# A nanobody against a VRR-NUC domain-containing protein

## The starting design

The starting design was a 113-residue nanobody (VHH) directed at a VRR-NUC domain-containing protein. It had no reliably predicted position on the target, so none of its contacts could be trusted. All structures and binding outcomes below came from computational prediction, not from experiment.

Target sequence: MATKEGRVQKYAKERFEALGGLVRKLSYEGRSGAPDLLVILPRGVIWFVEVKKDENTKPDPHQLREHERFRKRGANVFVVGSFKQVDKLIEHYYI

Starting nanobody: QVQLQESGGGLVQPGGSLRLSCAASGTILSRFANGWYRQAPGKERELVASISSKGSTQYAESVEGRFTISRDNVKNTLYLQMNSLKPEDTAMYYCRDYRSQSWGQGTQVTVSS

Co-folded model of the target and the binder:
């Protein structure tokens, strides 16, 4: 049985691909804190997406620090923990 | 060249109100989502409120019912009306345009007696 986080990640991937997006799992060599997904959407939109098992699970402090480093340099970093949050992300920030 | 210029911050007593503005040039705010973030000393920048291209809004739990995000598409300006201010709202407030991936320089809000 797939984990709760794994189900959210699969749903996110499917929704982003339906928009014409390219989705890649992201990891660092020898470093932690990378967002889970690199998402390249049409019109050159690039998102970094952190996936959690539910809406109440927050990124750990190391992840939050890395997200801030990304945002400070103009990158878009989002956190999702449910199918509903994935849908809201797309509707609110893309469409 | 995209520029976001925040204003309207200041020193206010608890319970007071402030209205923040973010005037944009080089981008059209209504074409994508925009947001207000804040950063208190020693903390990470956090999303306070956001507004979609279609005008729907979202708020952090800590500010819902007290803050209102809005956008004037004619003036190309984003607003944050902050009511019932608390010391915990003390932070540098930043404007965000998700289309251009731009930040403003920030405006300081200080809530103290």

Residues are numbered sequentially along each chain, without an antibody numbering scheme. Each step mutated the incumbent, meaning the best design up to that point, and was compared with it.

## The three CDR loops

Step 1, R31L/Q58K, was predicted to bind worse than the starting design. It removed a positive charge from CDR1 and added one to CDR2. Neither version docked convincingly, so no contacts explained the difference.

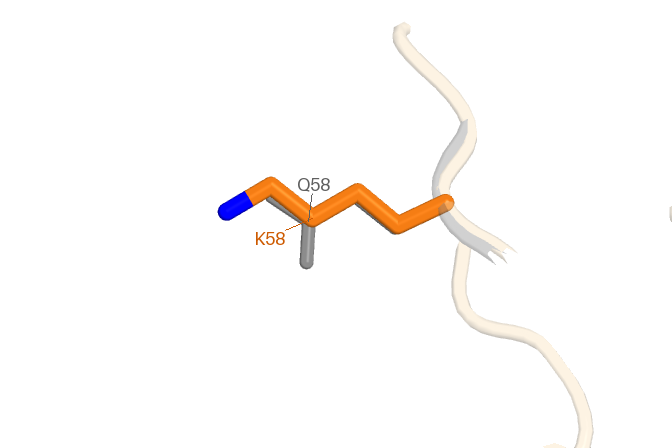
Q58K, with the old binder overlaid on the new pose and no target residue near enough to draw; close-ups show old side chains in gray, new ones in orange and target residues in blue. Here and below, any dashes link polar atoms that lie close in one sampled model; a bond that most other predictions lack is treated as absent in the text.

In step 2, K54L/Q101F was predicted to be damaging. Hydrophobic side chains replaced polar ones in CDR2 and CDR3, but the added nonpolar surface gave the nanobody no definite site.

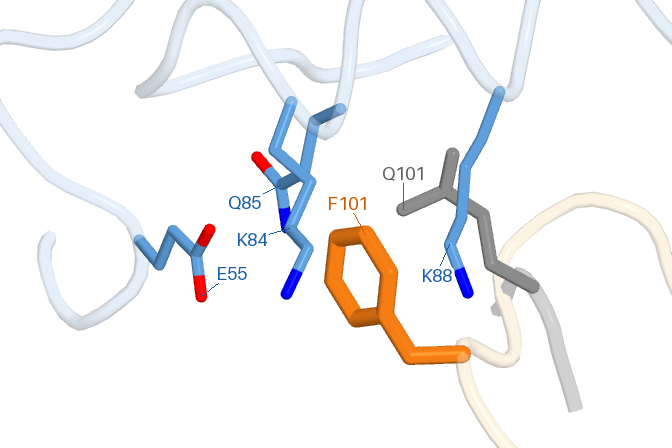
Q101F with target E55, K84, Q85 and K88, the old binder overlaid on the new pose.

S52Y/Y98D, in step 3, was predicted to destabilize the complex. CDR2 gained an aromatic ring while CDR3 traded one for a carboxylate, and the placement stayed uncertain.

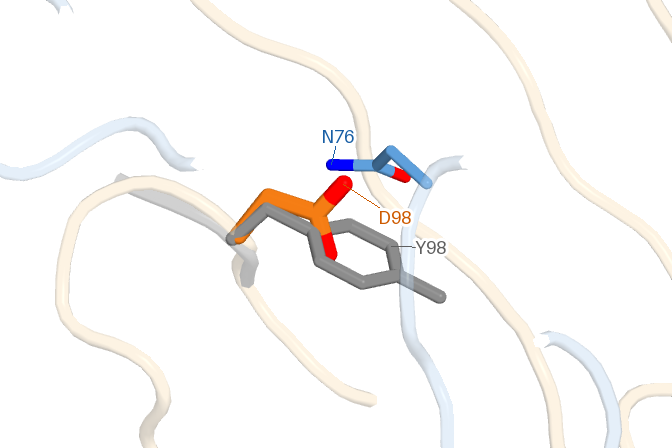
Y98D with target N76, the old binder overlaid on the new pose.

Step 4 tested R96K alone, which was predicted to bind worse. Lysine kept the charge in CDR3 but lacked arginine's guanidinium group, which can donate several hydrogen bonds at once. Without a trustworthy pose, that explanation was only a guess.

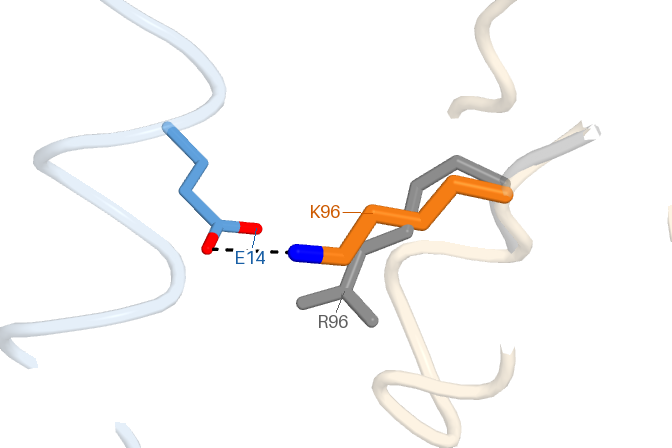
R96K with target E14, the old binder overlaid on the new pose.

The S52Q/Y98K pair of step 5 was predicted to be damaging. Long, flexible polar side chains replaced a small serine in CDR2 and a tyrosine in CDR3, and the docking remained unresolved.

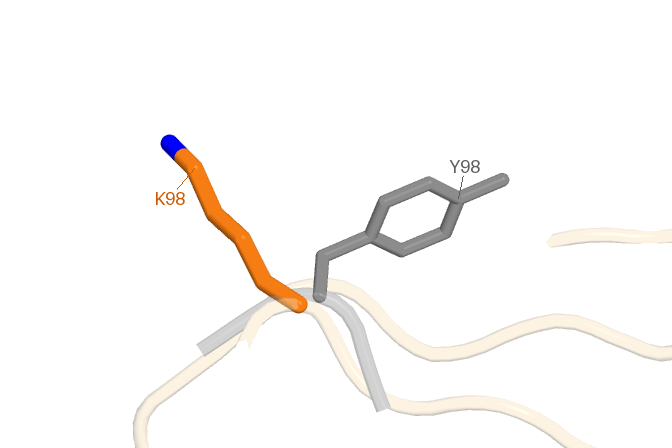
Y98K, with the old binder overlaid on the new pose and no target residue within drawing range.

For I51M/S52H in step 6, the prediction was weaker binding. These adjacent CDR2 mutations produced no credible interface to interpret, and the starting design remained the incumbent.

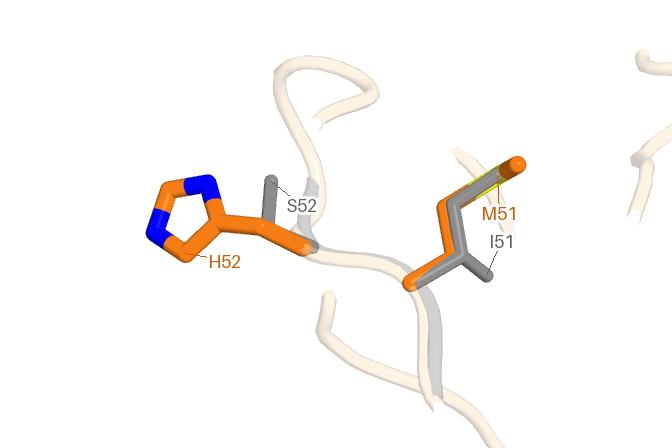
I51M/S52H, with the old binder overlaid on the new pose and no target residue nearby to draw.

## CDR2 and CDR1

Step 7, Q58I, was predicted to bind far better and became the incumbent. The nanobody now had a defined pose, with I58 of CDR2 resting against K88 and H92 on a target helix. A branched hydrocarbon can cover both the aliphatic stem of a lysine and a histidine ring, which probably suited this patch better than glutamine's polar amide. As a lone mutation, Q58I could be credited with the gain.

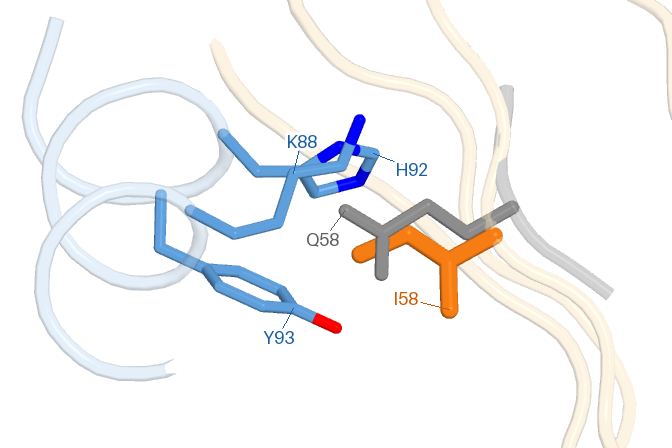
Q58I with target K88, H92 and Y93.

In step 8, R31L/F32G was predicted to be advantageous, and both mutations were carried forward. Neither original CDR1 residue had held a consistent contact, whereas L31 and G32 each grazed the target's C-terminal I95. Such faint contacts explained little, though shedding charge and bulk may have eased the loop's approach. R31L had also been part of the unfavorable pair in step 1, so its own contribution was unclear.

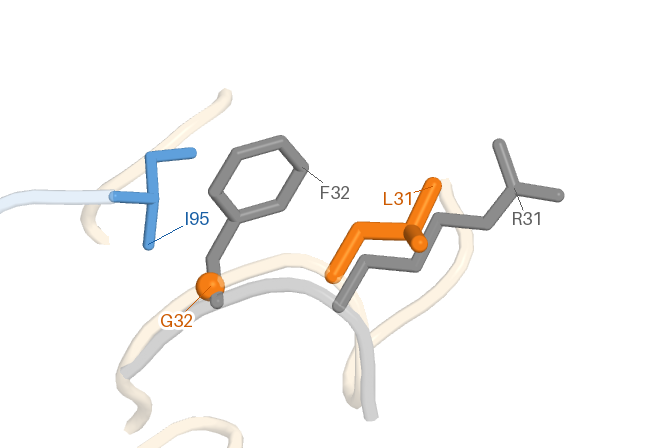
R31L/F32G with target I95.

G55D/S56D, in step 9, was predicted to destabilize the complex and was dropped. Position 55 of CDR2 stayed off the target before and after. S56 had lightly brushed target H92, while D56 put a negative charge near target E91. Elsewhere, the nanobody's Q101 lost its hydrogen bond to the backbone of target G74. Charge repulsion or the loss of a flexible glycine could have contributed, but this pair could not distinguish them.

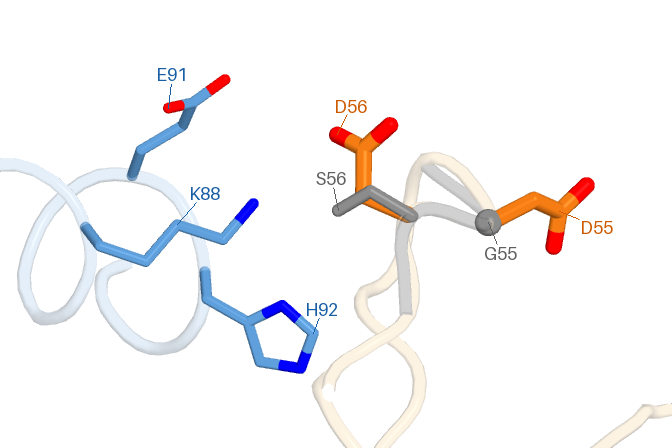
G55D/S56D with target K88, E91 and H92.

With I51V/S52R in step 10, binding was predicted to be far worse. In the incumbent's CDR2, S52 lay against target H92 and I51 just reached it, but the variant could no longer be placed reliably. Arginine may have been too large for the serine's space, although the shortening of I51 was not tested separately.

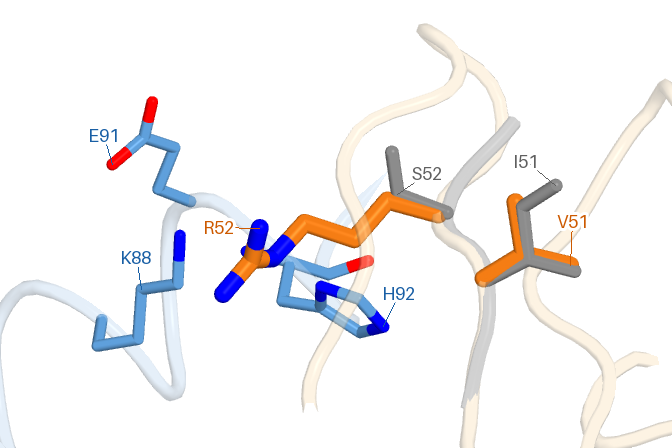
I51V/S52R with target K88, E91 and H92, the variant overlaid on the earlier pose.

Step 11, L31R/I58N, was predicted to be severely damaging. The restored R31 lost the light touch on target I95. The nanobody adopted a different pose, in which position 58 left target K88 and H92 and lay against target L19. Together with step 7, this suggested that the helical patch preferred a hydrophobic partner to an amide, though the CDR1 reversion may have added to the loss.

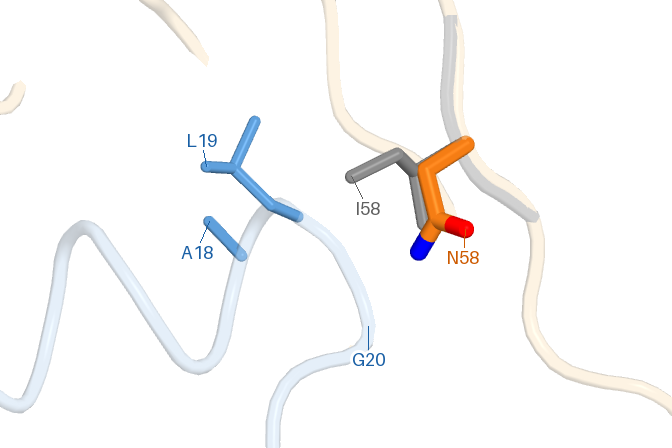
I58N with target A18, L19 and G20, the old binder overlaid on the new pose.

## CDR3 and its surroundings

R96N/Y98L, in step 12, was predicted to destabilize the complex greatly. In the incumbent's CDR3, R96 hydrogen-bonded to the backbone of target loop residues G74 and A75 and to N76 on the adjoining strand. Y98 nestled against target F78 and Y93. The variant had no dependable pose, plausibly because asparagine was too short to span those partners and leucine was a poor substitute for a ring among aromatics.

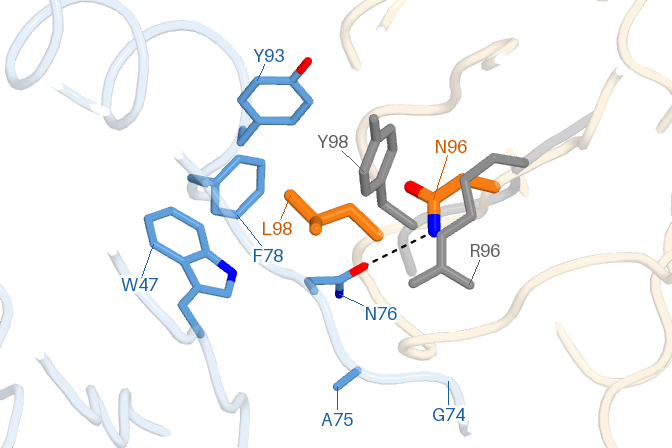
R96N/Y98L with target W47, G74, A75, N76, F78 and Y93.

In step 13, A33L/Y98D was predicted to bind much worse. A33 of CDR1 and Y98 had both leaned on target Y93, and changing them left the docking undefined. Leucine may have crowded a space that fitted a methyl group, while aspartate would have brought a charge against the aromatic rings of target F78 and Y93.

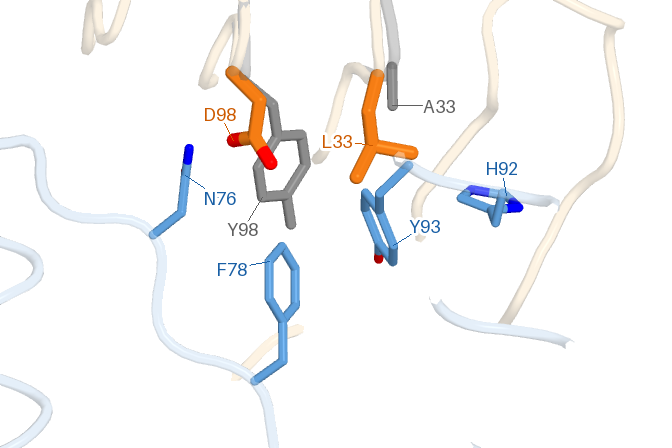
A33L/Y98D with target N76, F78, H92 and Y93, the variant overlaid on the earlier pose.

Step 14 introduced Y98M/R99Y, and predicted binding fell sharply. The nanobody took up another pose, with M98 against target Y94 and I95 instead of F78 and Y93. R99 had lain against target I95, but Y99 found no lasting partner. A flexible methionine perhaps could not hold CDR3 in place as the tyrosine had, though either mutation could have caused the move.

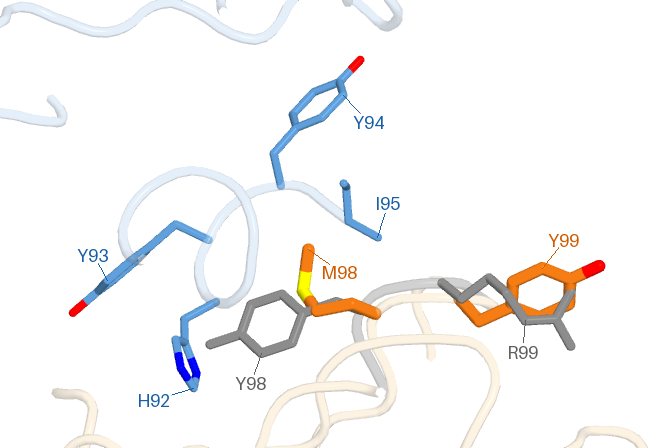
Y98M/R99Y with target H92, Y93, Y94 and I95, the old binder overlaid on the new pose.

## The edge and center of the interface

I28D/S56D, in step 15, was predicted to stabilize the complex and became the incumbent. Position 28 of CDR1 made no regular target contact as either residue. D56 again gave up a faint touch on target H92 to sit near the like charge of E91, while the nanobody's R96 gained close contact with target G74.

These contacts did not readily explain the gain. They did show that D56 near target E91 could occur in an improved design, so that charge pairing was not a sufficient explanation for step 9. The two outcomes differed through the accompanying mutation, G55D there and I28D here.

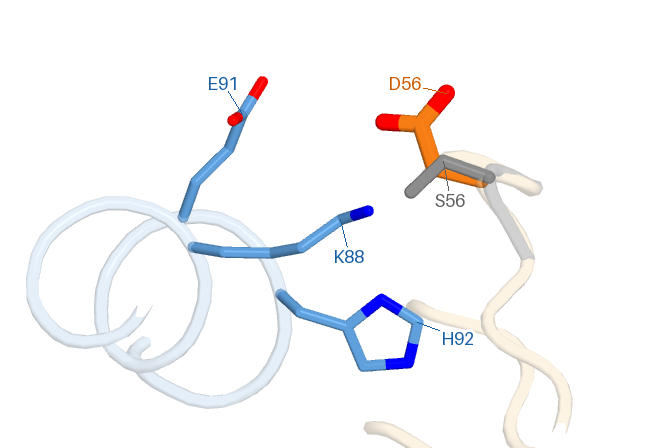
S56D with target K88, E91 and H92.

Step 16, S50R/Y98V, was predicted to be highly damaging. S50 of CDR2 had fitted against target H92 and Y93 and hydrogen-bonded to both. Y98 had contacted target F78 and Y93, with a hydrogen bond from its own backbone to target N76. No reliable pose survived, possibly because arginine overfilled one site while valine underfilled the other.

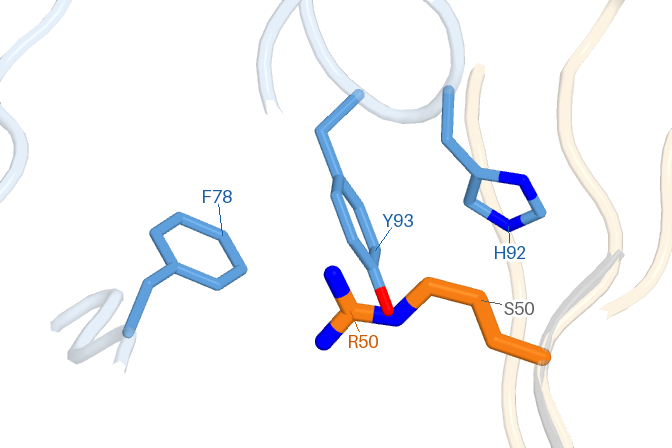
S50R with target F78, H92 and Y93, the variant overlaid on the earlier pose.

For G32F/Y98F in step 17, the prediction was much weaker binding. The pose shifted, and neither phenylalanine held on to the target. Position 32 lost its touch on target I95, and position 98 lost target N76, F78 and Y93. The hydrogen bond from framework Q39 to target E68 also disappeared, as did the contact between R96 and target G74.

F32 had been compatible with the pose in step 7, which raised the possibility that the hydroxyl of Y98 mattered as well as its ring. No single mutation tested this.

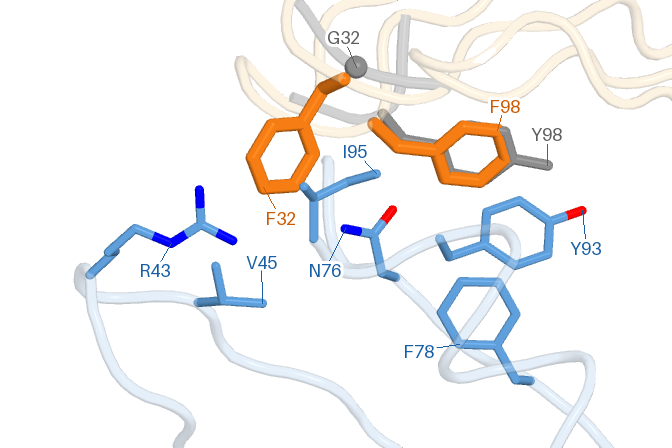
G32F/Y98F with target R43, V45, N76, F78, Y93 and I95.

S50L/D56S, in step 18, was predicted to destabilize the complex severely. Restoring S56 removed the negative charge that had sat beside target E91, yet the nanobody lost its defined placement. Earlier incumbents had docked with S56, so S50L was the likelier cause. Leucine was bulkier and had no hydroxyl with which to bond to target H92 and Y93.

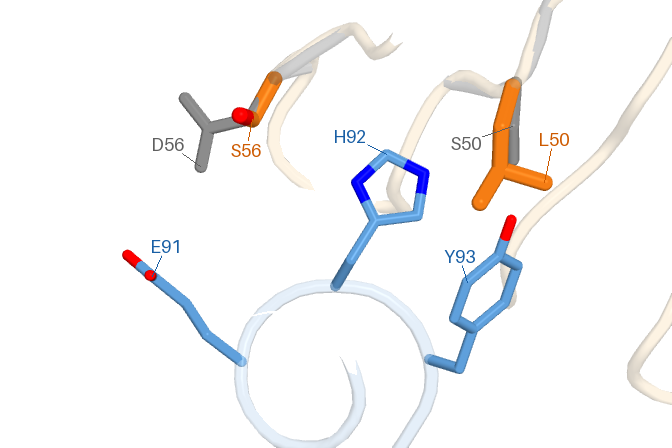
S50L/D56S with target E91, H92 and Y93, the variant overlaid on the earlier pose.

In step 19, I58V/Y98R was predicted to bind far worse. Valine offered less hydrocarbon to target K88 and H92, and arginine put a flexible, charged chain where tyrosine had met target F78 and Y93. The variant had no credible pose, and the loss could not be divided between the two mutations.

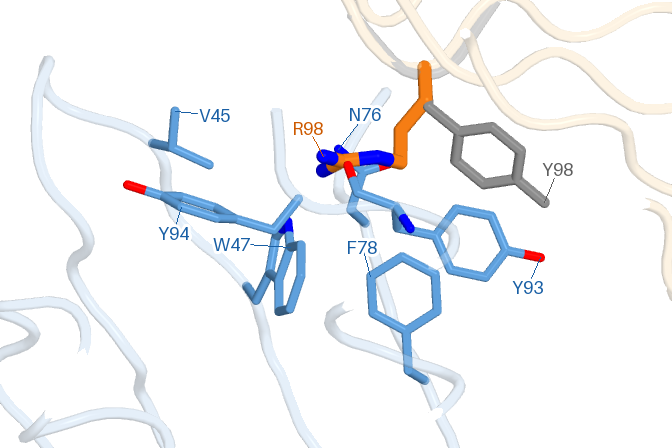
Y98R with target V45, W47, N76, F78, Y93 and Y94, the variant overlaid on the earlier pose.

## The whole interface

The best design overall was the incumbent from step 15, carrying I28D/R31L/F32G/S56D/Q58I. It was predicted to bind far better than the starting design, with a confidently modelled interface.

Final nanobody: QVQLQESGGGLVQPGGSLRLSCAASGTDLSLGANGWYRQAPGKERELVASISSKGDTIYAESVEGRFTISRDNVKNTLYLQMNSLKPEDTAMYYCRDYRSQSWGQGTQVTVSS

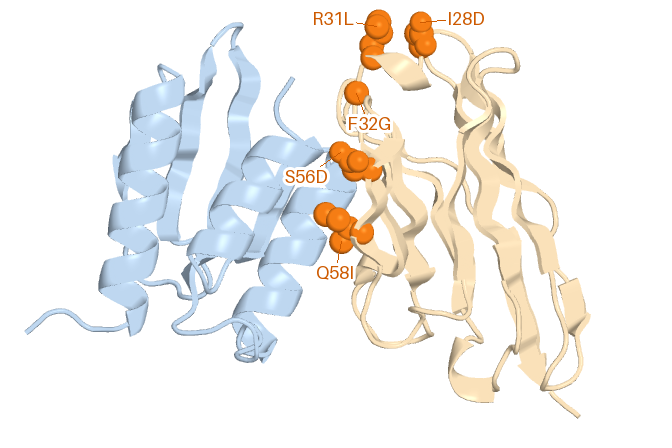
The final complex, with the target in pale blue, the nanobody in pale orange and side chains that differ from the start as orange spheres.

On the target helix bearing K88, H92 and Y93, the predictions favored a hydrophobic isoleucine at nanobody position 58, the only gain traced to a single mutation. Beside it they favored small residues: A33 against target Y93, S52 against target H92, and S50 hydrogen-bonding to both.

In CDR3, they favored tyrosine at 98 against target F78 and Y93, and arginine at 96 to bond with target G74, A75 and N76. The nanobody's Q101 added a hydrogen bond to the backbone of target G74.

The modelled interface also relied on framework residues, which were never varied. Q39 hydrogen-bonded to target E68, and R45 formed a salt bridge and a backbone hydrogen bond with the same glutamate. E44 lay against target L64, R65 and E68, and W103 rested on target R71 and hydrogen-bonded to its backbone.

The predictions argued against enlarging positions 33, 50 or 52, putting a polar residue at 58, or replacing R96 or Y98, although most of that evidence came from paired mutations. They left more freedom at the edge, where the paired changes at 31 and 32 and at 28 and 56 were advantageous despite making little contact with the target.